# Mutations in a minibinder against a DUF6881 domain

The target was a DUF6881 domain-containing protein from Pseudomonadota, possibly a single domain of it. Its site combined hydrophobic residues from strands, loops and a helix with a rim of polar and charged side chains.

Target sequence: MRYIDVEWKHDFNYEPTRLVSEIGPDGYEIRKLEFFPDGLVGFAFESIESLNTRLGIDMVPSLEEINSQEEFQGKSTSKEQFELLWHKHVPSSS

Starting binder, 69 residues: SEKKIAREILYEAAYLDPWFGMFVLKPVLEAYLEKGEAEEEISKQPPKIREIAEEYLEKFKEKVKEYNN

The two are predicted to dock like this:
């Protein structure tokens, strides 16, 4: 399991400015949070989605590849930090 | 312009899947604008992703044809 926290610099109000992903051993996203300029947070896990946030269809790019584009600043994070964000923004019971 | 059309298609794709849009389709469109083809960029991808990238590239070509009409 890998965890990344990626800032995306742009002027659009309909694209996320921060993406936080839980990435499985096969390189695909398992859970995702997207933070939008208006303060809304989208999330995706399995078939559960909000705010049109979706799991990526392909393997997640490496941090090196992500950071090669000027618009992006990505870093590794931890499962513990991811869980804190997840529980803060995703309803725990439904 | 062709660059404006490419940008619109790119961010439409990125809205649905930012990783695909910015890390697969962006290099494809940039190569096509520069060289008139993107075979190397597309061939690097798994077959399913190649198909999707090719669909976006054809959409781009179609819109450019409409713009130049």
């Amino acid at each position: 399991m890998r965890y990344i926290d990626v800032e995306w610099k742009h002027d659009f109000n309909y694209e996320p400015t921060r993406l936080v992903s839980e990435i499985g051993p096969d390189g695909y996203e398992i859970r995702k949070l997207e933070f939008f300029p208006d303060g809304l947070v989208g999330f995706a896990f399995e078939s559960i989605e909000s705010l049109n946030t979706r799991l990526g269809i392909d393997m997640v790019p490496s941090l090196e590849e992500i950071n090669s584009q000027e618009e992006f600043q990505g870093k590794s994070t931890s499962k513990e930090q991811f869980e804190l964000l997840w529980h803060k923004h995703v309803p725990s019971s439904s | 312009s062709e660059k404006k059309i490419a940008r619109e298609i790119l961010y439409e794709a990125a809205y649905l899947d930012p990783w695909f849009g910015m890390f697969v389709l962006k290099p494809v469109l940039e190569a096509y604008l520069e060289k008139g083809e993107a075979e190397e960029e597309i061939s690097k991808q798994p077959p399913k992703i190649r198909e999707i990238a090719e669909e976006y590239l054809e959409k781009f070509k179609e819109k450019v044809k409409e713009y130049n009409n």

All structures and effects on binding were computed, not measured. Each mutant was made from the best design so far, called the reference, and its mutations were carried forward only if it improved on that design.

## Ala14→Leu and Asp17→His

The Ala14→Leu, Asp17→His mutant's predicted grip on the target was looser than the reference's. Ala14, in the binder's first helix, had grazed target Trp8 and Glu15, while Asp17, in the following loop, had hydrogen-bonded to the backbone of target Ile57. The mutant could not be placed reliably, so crowding by leucine and loss of that bond remained possibilities only.

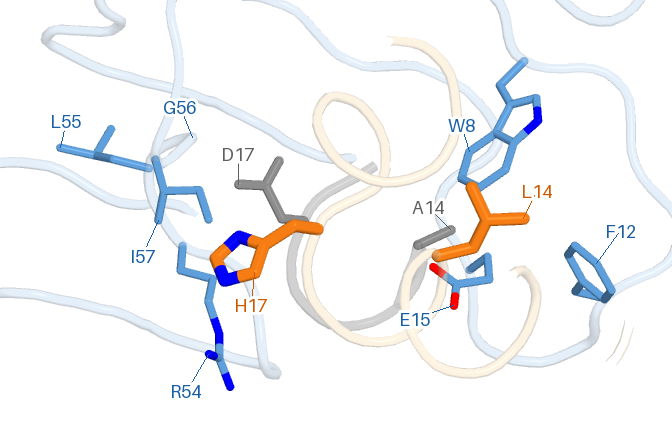
Ala14→Leu and Asp17→His near target Trp8, Glu15 and Ile57, with old side chains gray, new ones orange and target residues blue. The close-ups each come from a single predicted structure, whose polar contacts are dashed; a bond that most other predictions lack is treated as absent in the text.

## Phe20→Glu and Phe23→Lys

With Phe20→Glu and Phe23→Lys, the binder was expected to bind far less tightly. In its second helix, Phe20 had rested on target Ile57, and Phe23 against target Pro61, Glu65, Ile66, Gln69 and Phe72. No dependable binding mode emerged, plausibly because charged groups are costly to bury against largely nonpolar surfaces.

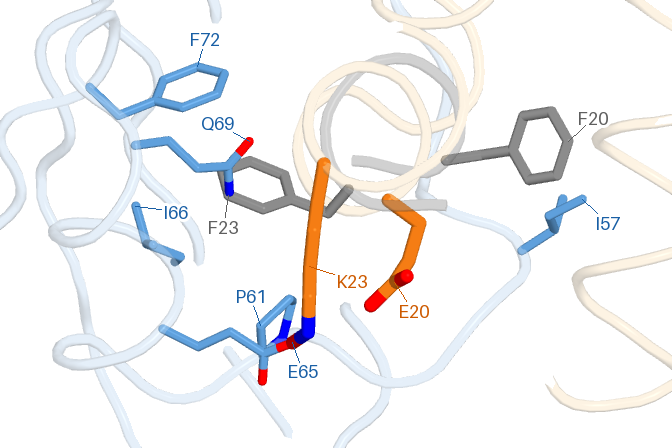
Phe20→Glu and Phe23→Lys with target Ile57, Pro61, Ile66 and Phe72.

## Phe23→Arg and Lys26→Thr

For Phe23→Arg with Lys26→Thr, computed affinity fell far below the reference's, and the placement was uncertain. Arginine again put a charge in place of the Phe23 ring. One turn along, threonine was probably too short for Lys26's hydrogen bond to target Gln69 and lacked the charge for its salt bridge with target Glu71.

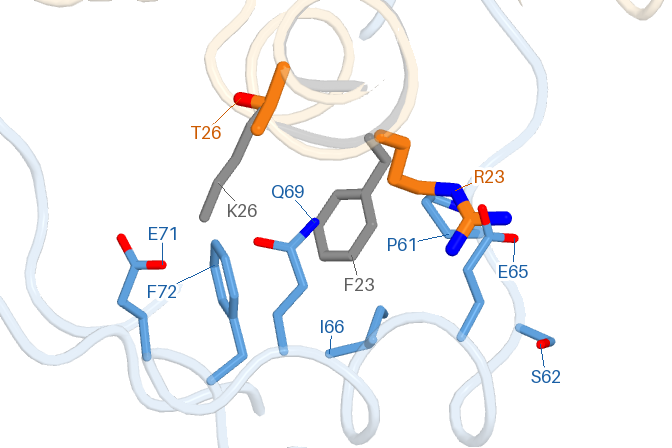
Phe23→Arg and Lys26→Thr, laid onto the reference's pose, with target Ile66, Gln69, Glu71 and Phe72.

## Tyr15→Asn, Trp19→Asn and Val24→His

The modelled grip of the Tyr15→Asn, Trp19→Asn, Val24→His mutant was much looser, and its position was unresolved. Binder Tyr15 had contacted target Tyr14, Glu15 and Asn52, and Val24 had skimmed target Asp58. Trp19, in the second helix, had lain against target Val6, Leu19, Val60, Pro61 and Ile66 and hydrogen-bonded to Glu29. A small, polar asparagine seemed unlikely to fill that pocket.

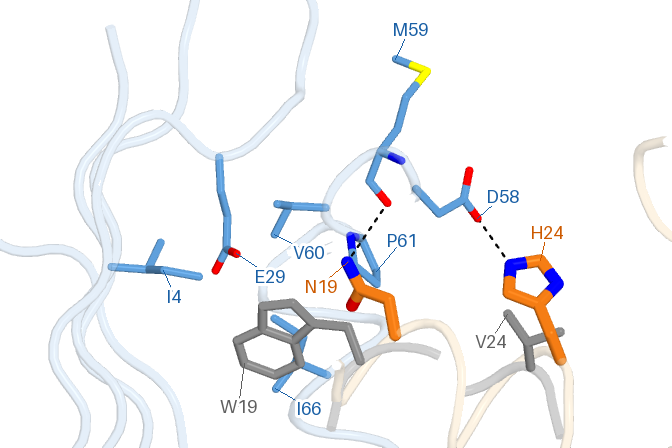
Trp19→Asn and Val24→His with target Glu29, Asp58, Val60 and Ile66.

## Ala14→Asp and Ile52→Val

With Ala14→Asp and Ile52→Val, the binder was predicted to bind less tightly. Asp14 pressed on target Trp8 but sat near target Glu15, suggesting charge repulsion. Valine, in the fourth helix, lost Ile52's light contact with target Ile57. Binder Tyr11 shifted from target Trp8 and Glu71 toward Tyr14, and binder Tyr15 lost its backbone hydrogen bond to target Glu15.

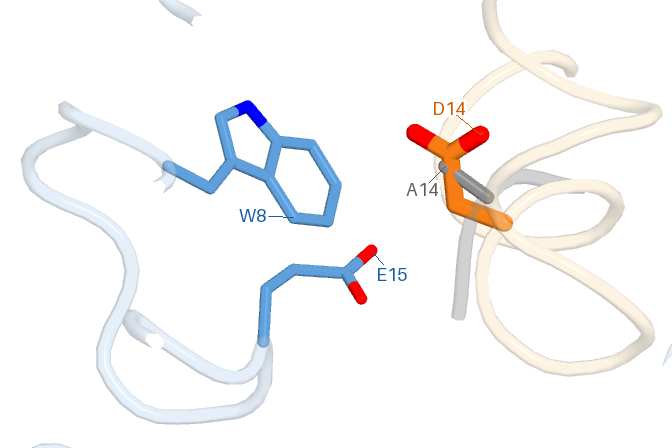
Ala14→Asp beside target Trp8 and Glu15.

## Tyr15→Leu and Pro46→Asn

Tyr15→Leu with Pro46→Asn had higher predicted affinity and became the reference. Leu15 gave up tyrosine's contacts with target Asn52 but packed against target Tyr14 and Glu15, keeping the backbone bond to Glu15. Loop residue Asn46, like proline, only brushed target Asp58. Binder Asp17 settled against target Ile57, while Tyr11 lost its bond to target Glu71. Leucine may have fitted this edge better, though its effect was not isolated.

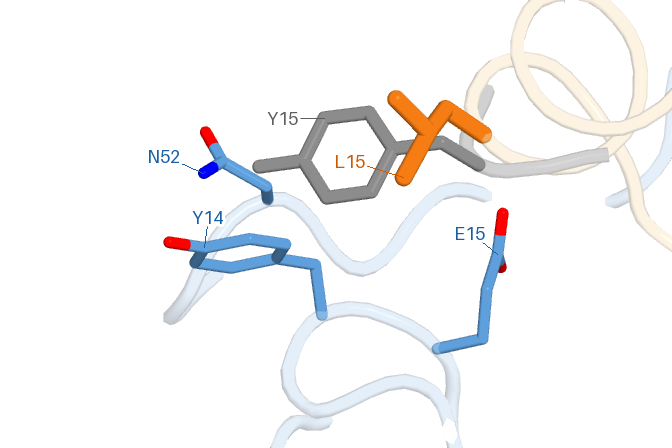
Tyr15→Leu with target Tyr14, Glu15 and Asn52.

## Val24→Ile and Lys48→Glu

The Val24→Ile, Lys48→Glu mutant's computed grip was tighter, making it the reference. The larger Ile24 just reached target Asp58, which valine had no longer touched consistently. Glu48, in the fourth helix, lost lysine's hydrogen bond to the target Ile57 backbone, while binder Tyr11 regained its bond to target Glu71. These small exchanges did not clearly explain the gain.

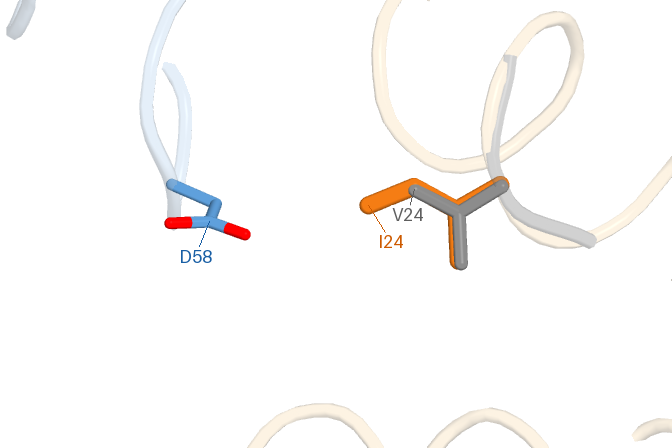
Val24→Ile beside target Asp58.

## Leu16→Phe and Phe23→Gln

With Leu16→Phe and Phe23→Gln, the binder was expected to bind much less tightly, and no trustworthy complex was obtained. Leu16, ending the first helix, had leaned on target Ile57, where a ring may have been too bulky. Glutamine at binder position 23 was neutral but offered little of phenylalanine's nonpolar surface to target Ile66 and Phe72.

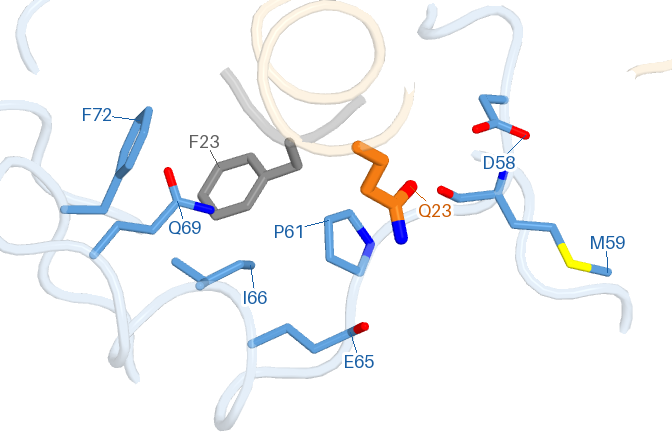
Phe23→Gln with target Pro61, Ile66, Gln69 and Phe72.

## Leu16→Glu and Trp19→Tyr

Leu16→Glu with Trp19→Tyr had lower predicted affinity than the reference. Glu16 traded packing on target Ile57 for a salt bridge with target Arg54. Tyr19 kept target Val60, Pro61 and Ile66 but lost Val6, Leu19 and the Glu29 bond, suggesting that the smaller ring underfilled the pocket. Binder Asp17's packing on target Ile57 and Lys26's bond to target Gln69 also disappeared.

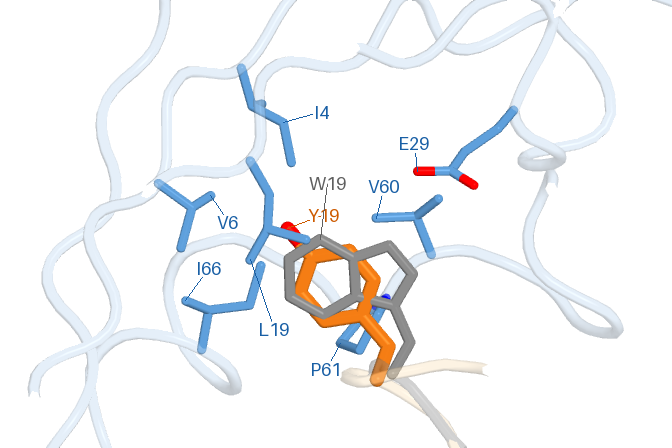
Trp19→Tyr with target Val6, Leu19, Glu29, Val60 and Ile66.

## Tyr11→Lys and Asp17→Met

The predicted grip of the Tyr11→Lys, Asp17→Met mutant was far looser, with no credible placement. Tyr11, in the first helix, had nestled among target Trp8, His10 and Phe12 and bonded to Glu71. Binder Asp17 had lain along target Gly56 and Ile57. Lysine lacked a ring for the aromatic cluster, and methionine was a poor substitute for a hydrogen-bonding carboxylate; either could have mattered.

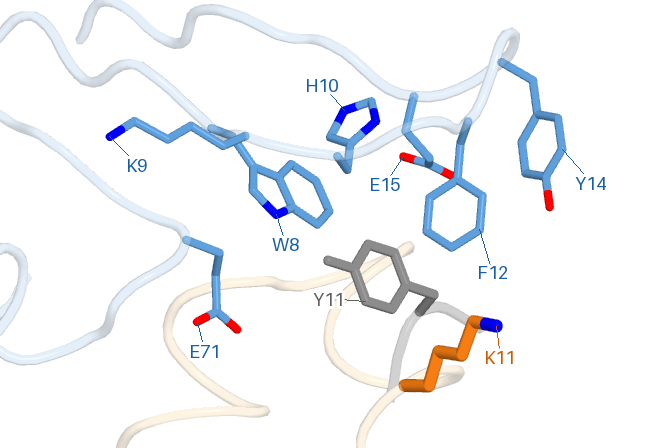
Tyr11→Lys with target Trp8, His10, Phe12 and Glu71.

## Tyr11→Trp, Leu15→Arg and Asn46→His

With Tyr11→Trp, Leu15→Arg and Asn46→His, the binder was modelled to bind less tightly. Trp11 kept the aromatic contacts and reached target Glu15, but lost the bond to Glu71. Arg15 lost its packing on target Tyr14 and its backbone bond to target Glu15, and binder Ala14 left target Trp8. A new hydrogen bond from His46 to target Asp58 apparently did not compensate.

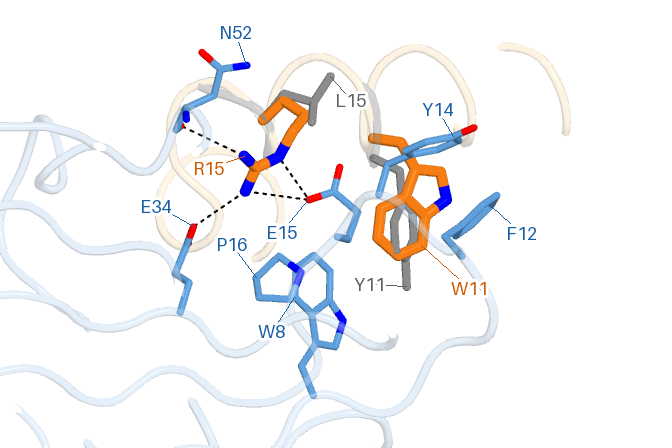
Tyr11→Trp and Leu15→Arg with target Trp8, Phe12, Tyr14 and Glu15.

## Pro18→Lys and Phe23→Tyr

For Pro18→Lys with Phe23→Tyr, computed affinity was far lower, and the binding mode could not be established. Pro18, opening the second helix, had sat against target Trp8 and Leu19, a nonpolar surface presumably unsuited to lysine. Tyr23 kept a ring but added a hydroxyl, whose effect could not be separated from the proline's loss.

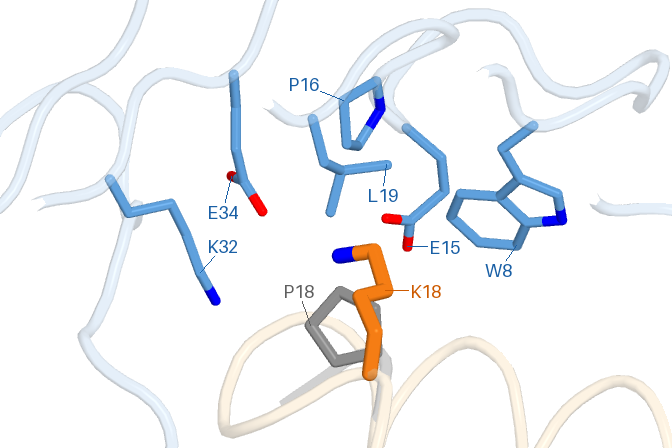
Pro18→Lys with target Trp8, Pro16, Leu19 and Lys32.

## Lys26→Arg, Gln45→Tyr and Ile49→Ala

The Lys26→Arg, Gln45→Tyr, Ile49→Ala mutant's modelled grip was tighter, and it became the reference. Arg26 kept the bonds to target Gln69 and Glu71 and added packing on Gln69, as its broad guanidinium group might allow. Loop residue Tyr45, like glutamine, only grazed target Asp58. Ala49, in the fourth helix, kept target Asp58 but released Ile57.

Elsewhere, binder Asp17 gained a salt bridge with target Lys32, and binder Leu16 and Pro18 met target Arg54 and Pro16, respectively. The smaller alanine may have let the binder settle closer, but no mutation was tested alone.

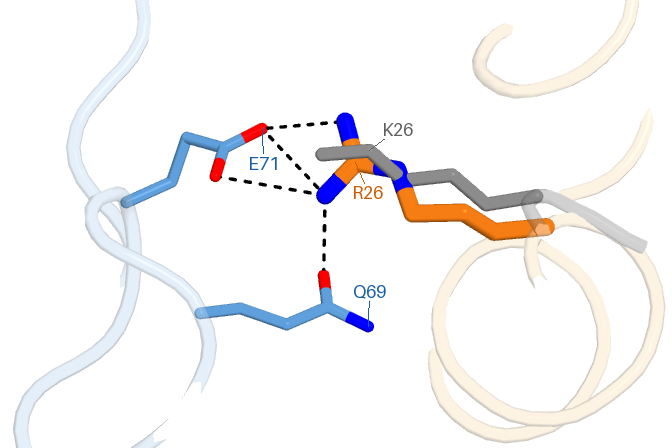
Lys26→Arg with target Gln69 and Glu71.

## Ala6→Ile and Leu15→Phe

With Ala6→Ile and Leu15→Phe, the binder was expected to bind less tightly. Position 6, in the first helix, made no lasting target contact with either side chain. Phe15 kept the backbone bond to target Glu15 but exchanged packing on target Tyr14 and Glu15 for Asn52. Together with the earlier tyrosine, this suggested that rings fitted here less well than leucine.

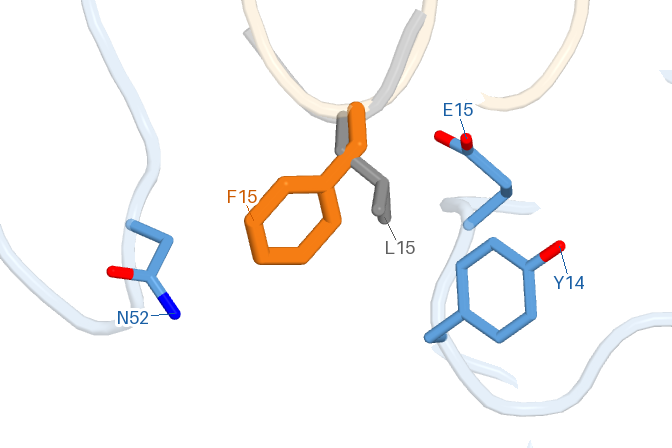
Leu15→Phe with target Tyr14, Glu15 and Asn52.

## Phe23→Thr and Arg26→Leu

Phe23→Thr with Arg26→Leu had far lower predicted affinity. Of phenylalanine's partners, the short Thr23 retained only target Pro61. Leu26 could form neither of arginine's polar bonds and merely brushed target Gln69. Binder Leu16 and Asp17 also lost packing on target Ile57, and Pro18 on target Pro16, suggesting a wider shift, although Tyr45 now rested on target Asp58.

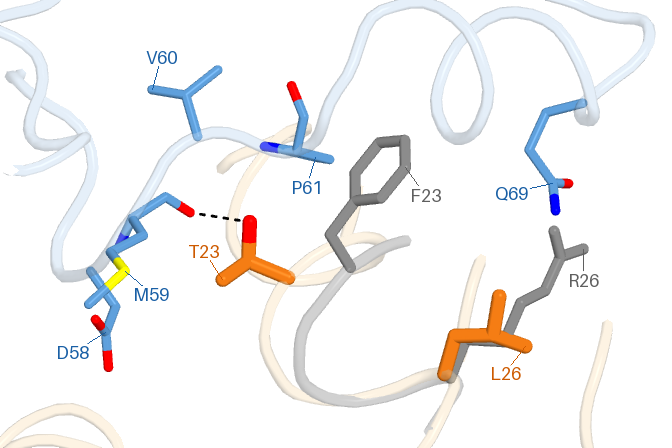
Phe23→Thr and Arg26→Leu with target Pro61 and Gln69, the old binder laid onto the new pose.

## Trp19→Tyr and Asn46→Pro

The computed grip of the Trp19→Tyr, Asn46→Pro mutant was far looser. Tyr19 lost target Ile4, Val6, Leu19 and Glu29. In this reference, binder Asn46 hydrogen-bonded to target Tyr28, Ile57 and Asp58; proline, with neither a side-chain amide nor a backbone NH, kept none of these bonds. Binder Asp17's salt bridge with target Lys32 also broke. Both mutations probably contributed.

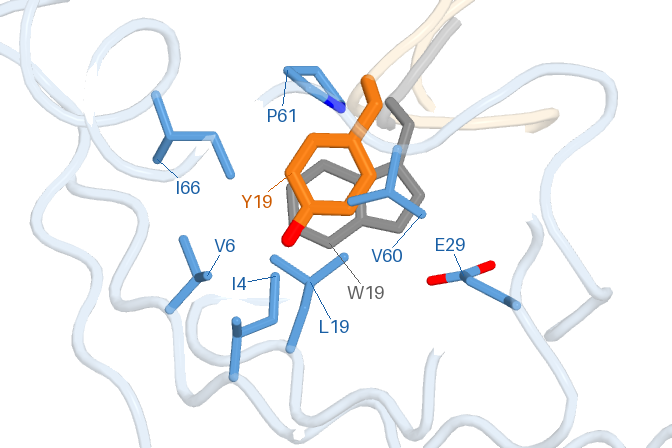
Trp19→Tyr with target Ile4, Val6, Leu19, Glu29 and Ile66.

## Lys4→Glu and Ala53→Leu

With Lys4→Glu and Ala53→Leu, the binder was predicted to bind less tightly. Neither position, in the first and fourth helices respectively, touched the target consistently before or after. Binder Tyr45 and Asn46 even gained interactions with target Asp58, so the contacts did not explain the decline.

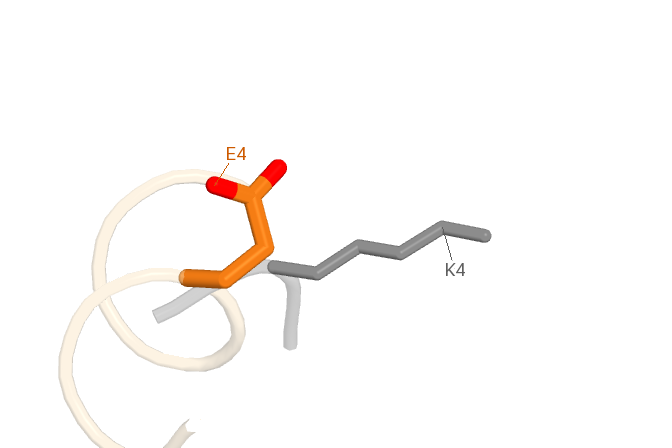
Lys4→Glu, with no target residue close enough to be drawn.

## Tyr11→Ser and Asp17→Ala

For Tyr11→Ser with Asp17→Ala, modelled affinity was far below the reference's. Ser11 kept target Phe12 and bonded to Glu15, but no longer covered Trp8 or His10. Ala17 lost all of aspartate's contacts, including the salt bridge with target Lys32. Binder Ala14, Leu16 and Trp19 also shed packing. New contacts from binder Arg7 to target Asp11 and binder Met22 to target Phe12 apparently fell short of compensating.

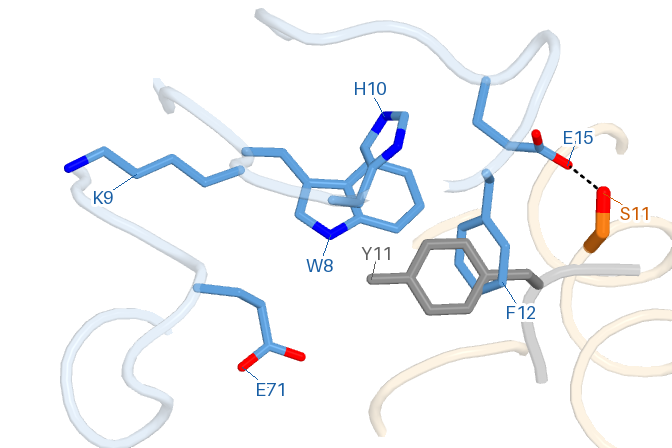
Tyr11→Ser with target Trp8, His10, Phe12 and Glu15.

## Glu37→Asn and Ile52→Leu

The Glu37→Asn, Ile52→Leu mutant's predicted grip was about the same as before, and the reference stayed. Binder loop position 37 remained out of steady contact. Leu52 touched target Ile57 more lightly than isoleucine had. Binder Ala49 gained packing on that residue while Leu16 and Asp17 lost it, a redistribution with little apparent net effect.

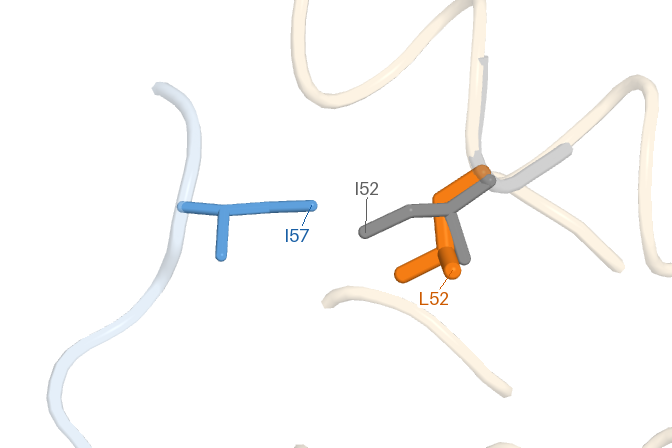
Ile52→Leu beside target Ile57.

## The final design and what the target favored

The best design carried Tyr15→Leu, Val24→Ile, Lys26→Arg, Gln45→Tyr, Pro46→Asn, Lys48→Glu and Ile49→Ala. It was predicted to bind far better than the starting binder, through a confidently modelled interface.

Final sequence: SEKKIAREILYEAALLDPWFGMFILRPVLEAYLEKGEAEEEISKYNPEAREIAEEYLEKFKEKVKEYNN

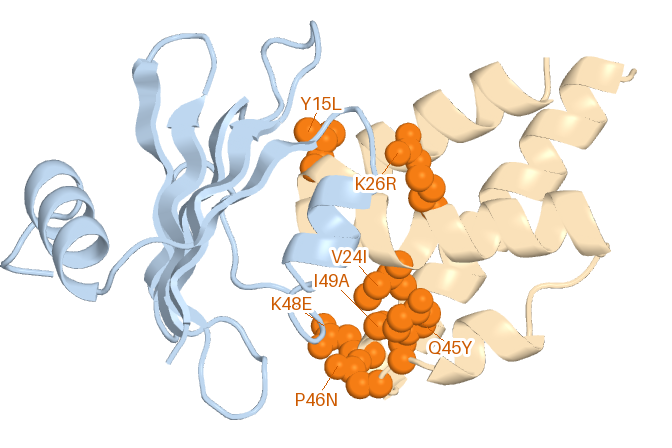
The final complex, with the target pale blue, the binder pale orange and side chains that differ from the start as orange spheres.

Because mutations came in groups, preferences at single positions were inferences. The predictions favored an aromatic core on the binder: Trp19 spanning the target's pocket from Ile4 and Val6 to Ile66 while bonding to Glu29, Phe23 against target Pro61, Ile66 and Phe72, and Tyr11 among target Trp8, His10 and Phe12. Around it, they favored a small binder Ala14 and nonpolar Pro18 and Met22 on target Trp8, Leu15 on target Tyr14, and Leu16 and Phe20 on target Ile57.

At the rim, the favored binder residues were an acidic Asp17 for target Lys32 and the Ile57 backbone, a long, basic Arg26 for target Gln69 and Glu71, and a hydrogen-bonding Asn46 for target Tyr28, Ile57 and Asp58. The predictions argued against shrinking or charging the binder's aromatic core, removing these polar links, placing bulk or negative charge at position 14, and using a ring or arginine at position 15.